Substitutions in a minibinder against an Actinomycetes Nudix hydrolase domain-containing protein

The binder covers a surface of this Nudix hydrolase domain-containing protein where a histidine-bearing, partly hydrophobic patch is flanked by an acidic helical segment and by strands with acidic and nonpolar side chains. The 68-residue binder meets it mainly through its first and third helices. All structures and binding effects described here come from calculation, and none has been measured.

Target sequence: MPDATERNLVRKVVGYVLRDDRLLVFTHDDVPLEEAGIQVPAGSIERGEEPRDAAAREVLEETGVETRVVKELGIEHYDISPSRPEIHERHFFQLEPADADLPERWAAGEFSPSGSGAGARWTCWWLPIEHGHVLSAGFGARLGQLDLGRG

Starting binder sequence: NISEKELLKMIIRADKNLEQVKKAFKEYVAKNGADSENDPMGKVFKKAIKEDMEILEGLLQRLQAMQQ

Structure prediction before any mutation:
Amino acid sequence: MPDATERNLVRKVVGYVLRDDRLLVFTHDDVPLEEAGIQVPAGSIERGEEPRDAAAREVLEETGVETRVVKELGIEHYDISPSRPEIHERHFFQLEPADADLPERWAAGEFSPSGSGAGARWTCWWLPIEHGHVLSAGFGARLGQLDLGRG
Amino acid sequence: NISEKELLKMIIRADKNLEQVKKAFKEYVAKNGADSENDPMGKVFKKAIKEDMEILEGLLQRLQAMQQ
């Protein structure tokens, strides 16, 4: 609940979908990789929505992958000043795919009639976890908390 | 409107994020050879470093302004 002196607190989720020590990421189809970078599923928590449910929803919306949350990785605050007087409260989750059979790459995008990012197209793929800190702007902040399946 | 304590916490996090990206880039180049510094992945690492440096610099400027 925001207070009367607020910085606009915006609640966000960040989803680390992990399979075989690889991280589900996406890259925009129409922007050079070195400009748009590599992204993980993320988005706003809706009013009345539990953070873990928001994480699975954003993954499904952005990548088409059904997942389940397997671990809550904690919360980080990120100040997006000077763009806006906002602090993002980012809830990080480890998720895993519900189905074992997923391709190495597939097309996705955001064309929801209710979505704010309508018209964007991207390609989903699996990034080796040792390269996970290529995620900028604090999106790599909880990679150290992942439960890896190394034998 | 941020307290100095909260700002210092954000600075510590931003510094940690930057150091993690720098370390990952160094390891990537060490594994893949010097030419990888400028391959597509190397350029993404450089972009991430630049962005995290700008975030840290902005927070430090806010701290300096708060202490005047």

Each mutant is made from, and compared with, the working design, which is the best design up to that point. Substitutions are always in the binder.

1. V21L with A48K is computed to be about neutral, so the starting sequence remains the working design. In helix 1, L21 rests against target H133 and V134, whereas valine only grazes target H133 and L135. In helix 3, K48 keeps alanine's contact with target S136, adds V134 and L135, and hydrogen-bonds to the H133 backbone. The binder also shifts and exchanges other contacts, which may offset these gains.

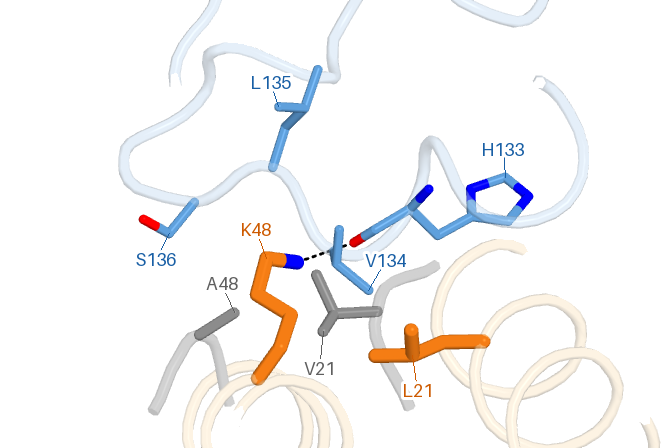
A48K and V21L, with old side chains in gray, new ones in orange, and target H133, V134, L135 and S136 in blue. These views use one predicted model apiece and draw its polar contacts as dashes; the discussion ignores those that don't recur across predictions.

2. R13K with Y28T is strongly disfavored by the calculation. In the working design, these helix 1 residues supply a salt bridge to target E76 and a ring against target H131, respectively. The mutant cannot be placed reliably on the target, so the fate of either contact is unknown.

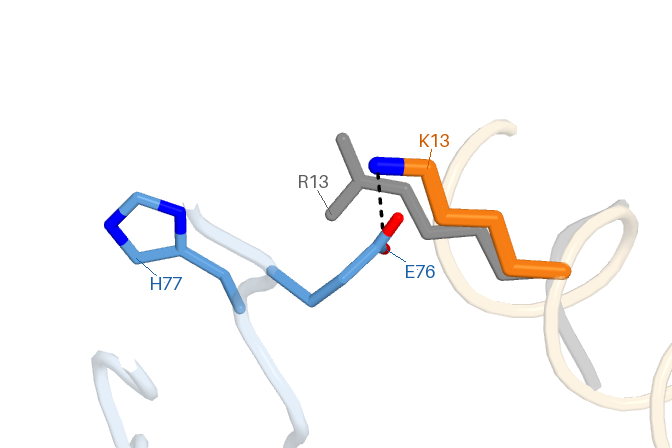
R13K beside target E76 and H77.

3. The R13K, I55L mutant is expected to be a weaker binder. K13 retains the salt bridge to target E76. In helix 3, L55 keeps isoleucine's contact with target Y78 but not A137, and binder D52 loses its hydrogen bond to the target A137 backbone. This points to leucine's different branching, although R13K may contribute.

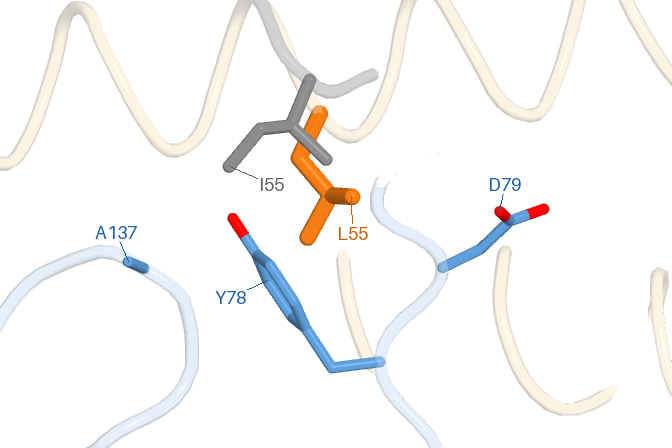
I55L with target Y78, D79 and A137.

4. Q20N with V44A is computed to be strongly favorable, and the mutant becomes the working design. N20 in helix 1 touches target H133, as glutamine does. A44 in helix 3 keeps target L33 and I38 but releases V134, while binder M41 and F45 gain target L127 and H131, respectively. Shorter side chains may let the neighboring hydrophobic residues seat better, but neither substitution is tested alone.

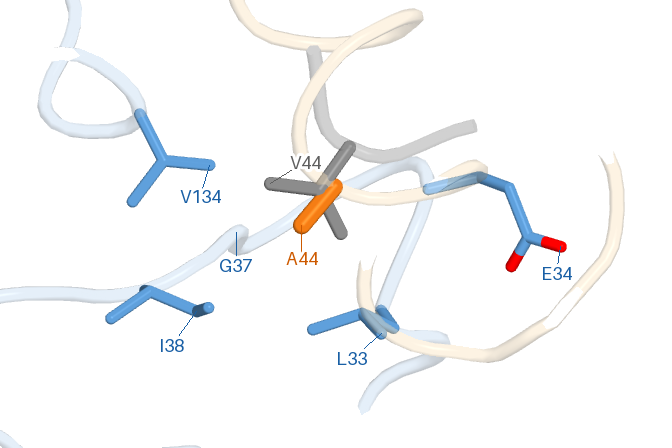
V44A among target L33, E34, G37, I38 and V134.

5. The calculation strongly disfavors A48V with E51R, both in helix 3. V48 keeps alanine's contact with target S136 but loses V134. R51 only brushes target Y78 and S136, giving up glutamate's hydrogen bond to the serine. Binder M41 and A44 also lose packing, suggesting that the helix sits less well.

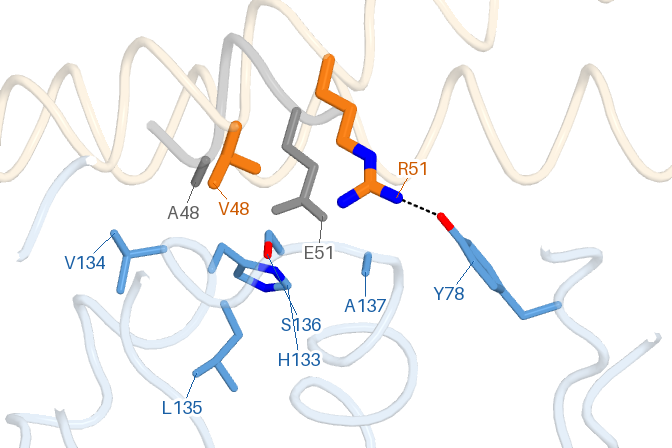
A48V and E51R near target Y78, V134, S136 and A137.

6. I2L with F45Y is computed to be unfavorable. Binder position 2, in a loop, makes only glancing contact with either side chain. In helix 3, Y45 stays against target V134 but replaces phenylalanine's packing against target H131 with a hydrogen bond. A wholly nonpolar ring may suit this site better.

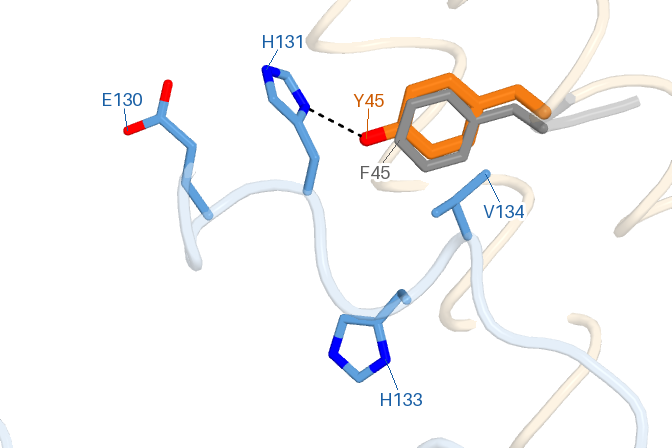
F45Y with target E130, H131, H133 and V134.

7. Combining K31Y with F45M is expected to give a much weaker binder. The substitutions remove a helix 1 salt bridge to target E130 and the ring that lies against target H131 and V134. Either loss could matter, and no dependable model of the complex emerges to distinguish them.

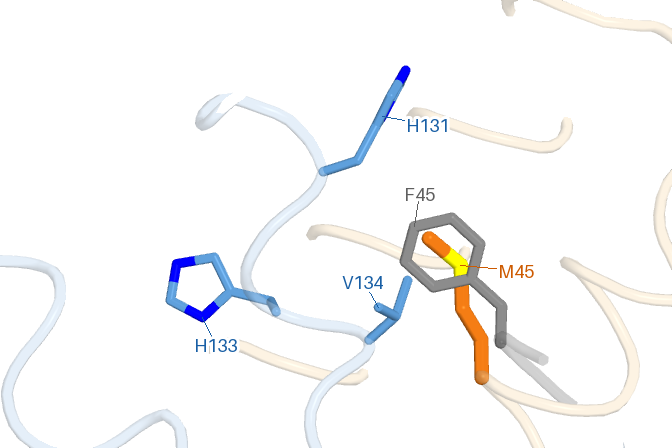
F45M beside target H131, H133 and V134.

8. A24S with K47P is strongly disfavored by the calculation. Local contacts change little: binder position 24 in helix 1 still grazes target H133, and position 47 still touches target E34. Proline lacks a backbone amide hydrogen and may distort helix 3. Consistent with this, binder F45, D52 and I55 each lose a contact, although some new ones form.

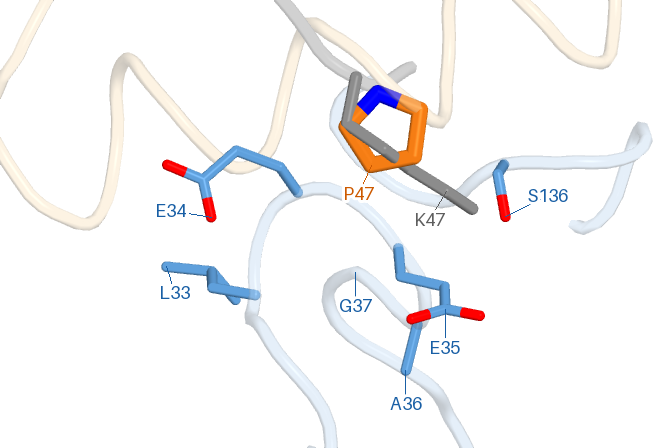
K47P with target L33 through G37 and S136.

9. A24I with F45H is computed to be highly unfavorable, and its binding arrangement is uncertain. Isoleucine adds bulk near target H133, while histidine puts a polar ring where phenylalanine meets target H131 and V134. Together with mutants 6 and 7, this suggests a preference for F45, though each carries a second substitution.

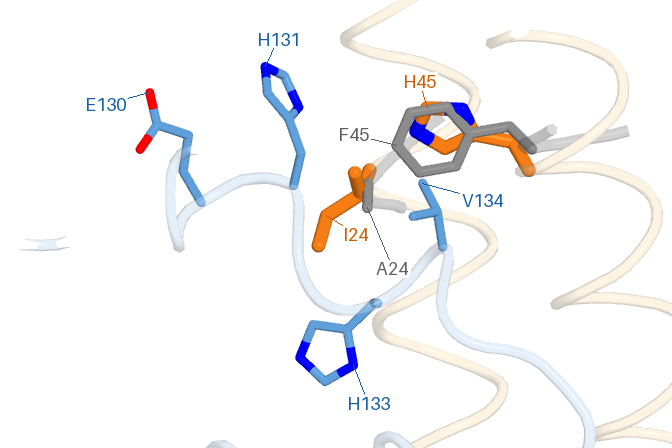
F45H and A24I near target E130, H131, H133 and V134.

10. The calculation favors E19S with A48T, and both enter the working design. Binder position 19 in helix 1 has no persistent target contact before or after. T48 keeps alanine's packing against target V134 and hydrogen-bonds to its backbone, while giving up target S136. The new hydroxyl plausibly explains the gain, despite the loss of the hydrogen bond from binder E51 to target S136.

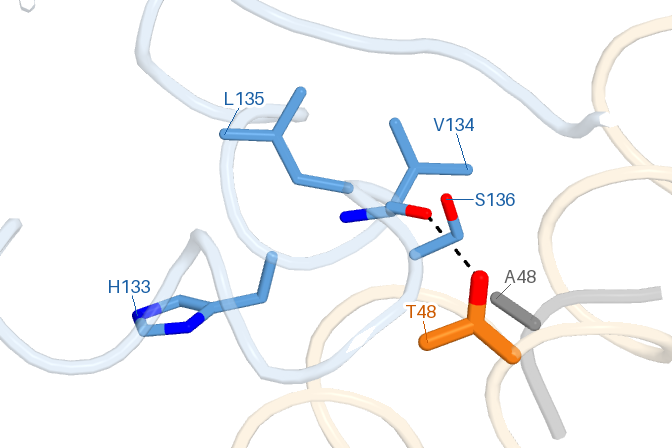
A48T with target H133, V134, L135 and S136.

11. The Y28S, T48L mutant is expected to bind much more weakly. Serine removes the ring that meets target H131, and leucine's side chain cannot reproduce threonine's hydrogen bond to the target V134 backbone. Both explanations are tentative because the mutant has no reliable docked position.

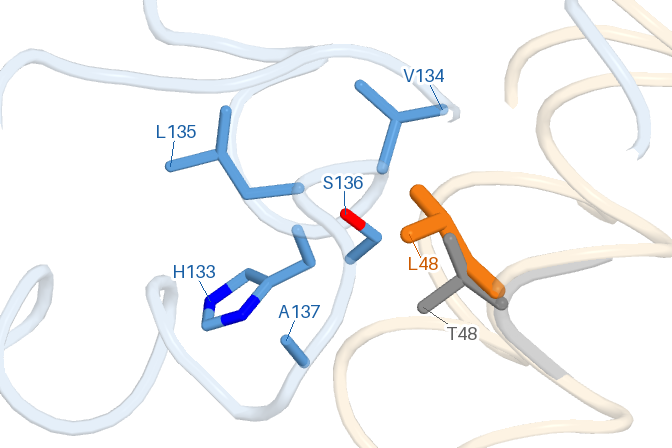
T48L, with the mutant superimposed on the working design's pose, beside target H133 through A137.

12. Y28H with R62V is computed to be strongly unfavorable. Neither new residue holds a target contact. Tyrosine's packing against target H131 disappears, as does the helix 3 arginine's salt bridge to target D79. Removing a positive charge from near target R7 apparently does not compensate.

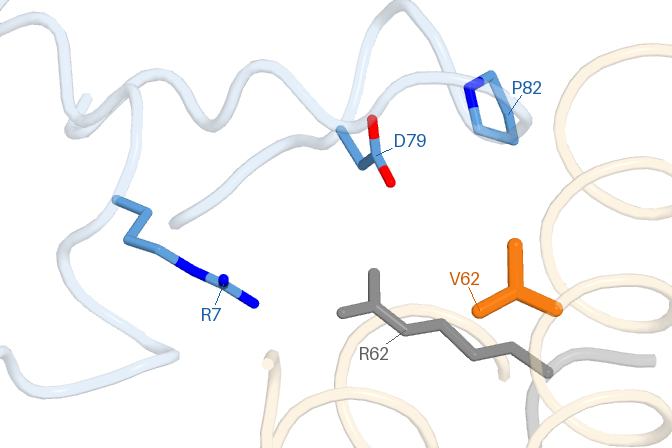
R62V with target R7, D79 and P82.

13. K47M with T48W is heavily disfavored by the calculation, which finds no trustworthy arrangement of the complex. Methionine removes a positive charge beside target E34 and E35. Tryptophan replaces the hydroxyl bonded to the target V134 backbone with a large rigid ring, which may not fit.

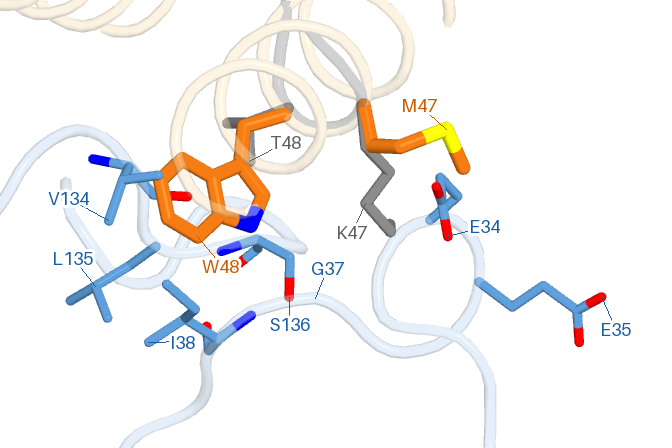
T48W and K47M, overlaid on the working design's pose, near target E34, E35, V134 and S136.

14. A much weaker binder is expected from Y28N with M41S. N28 scarcely reaches target H131, against which tyrosine packs. In helix 3, methionine spans target L127, H131 and V134, whereas serine only skims V134. The two short polar side chains probably leave this patch poorly covered.

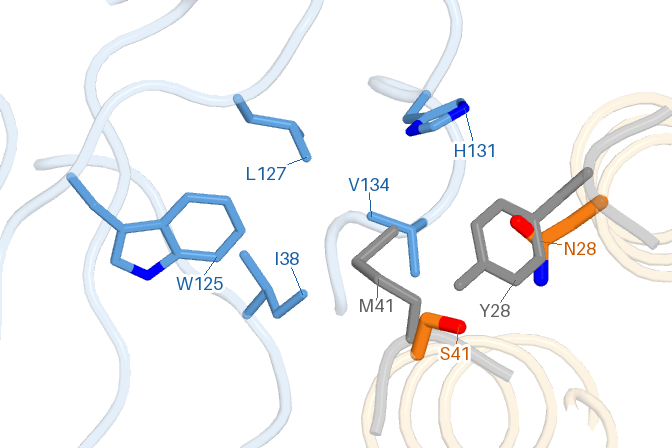
M41S and Y28N with target I38, W125, L127, H131 and V134.

15. E6L with K47F is computed to be favorable, and both are carried into the working design. L6 in helix 1 reaches target H77, whereas glutamate has no lasting contact. F47 keeps lysine's contacts with target E34, E35, G37 and S136 and adds A36. Broader packing at either site may account for the gain.

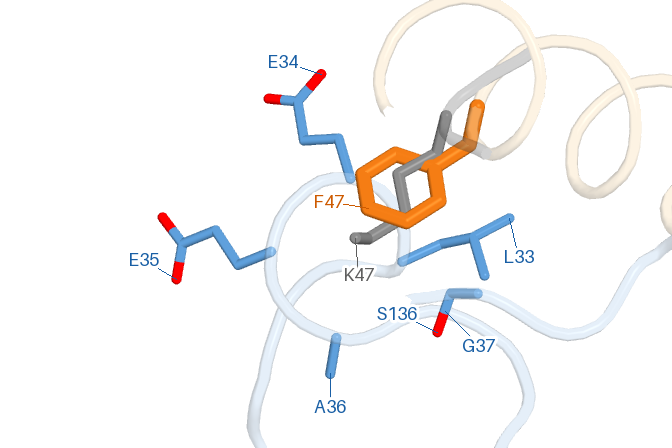
K47F beside target L33 through G37 and S136.

16. The calculation disfavors L6D with R13I. D6 loses leucine's contact with target H77. I13 still touches target E76 but lacks arginine's salt bridge to it and hydrogen bond to the target A141 backbone. These losses seem to outweigh any relief of repulsion from target R142.

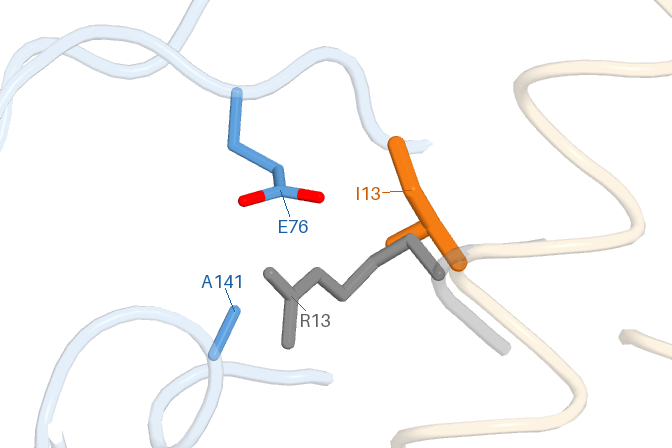
R13I with target E76 and A141.

The best design overall is mutant 15, which carries E6L, E19S, Q20N, V44A, K47F and A48T. It is expected to be a much stronger binder than the starting design, and its interface is predicted with confidence.

Final binder sequence: NISEKLLLKMIIRADKNLSNVKKAFKEYVAKNGADSENDPMGKAFKFTIKEDMEILEGLLQRLQAMQQ

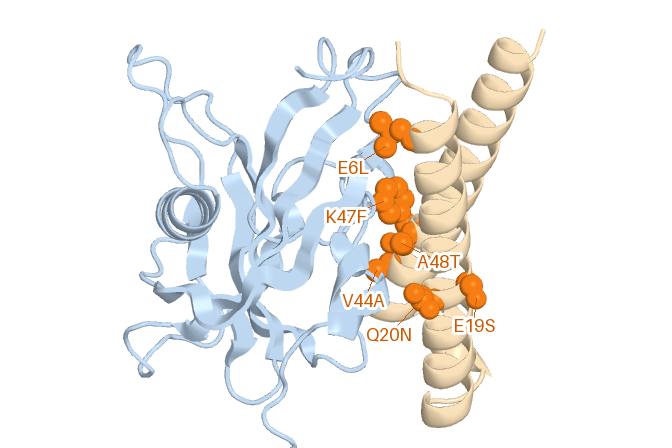
The final complex, with the target in pale blue, the binder in pale orange, and side chains that differ from the start as orange spheres.

The predictions favor a binder that covers target L127, H131 and V134 with aromatic and hydrophobic side chains, here Y28, M41 and F45. Beside these they favor compact residues: N20 against target H133, A44 against target L33 and I38, and T48 hydrogen-bonded to the target V134 backbone. Nonpolar packing extends outward through L6 and M10 on target H77, I55 on target Y78, and F47 along target E34 to G37, where a positive charge appears unnecessary despite the acidic surroundings. Binder R13 and R62 supply salt bridges to target E76 and D79.

The calculation disfavors mutants that shrink Y28 or M41, replace F45, remove either arginine, reverse the charge of E51, or put proline at binder position 47. Mutants with valine, leucine or tryptophan at binder position 48 also fare poorly. Lysine there is tolerated in a shifted pose, so hydrogen bonding to the target backbone may matter more than size alone. Because every mutant carries two substitutions, each of these single-position preferences remains an inference.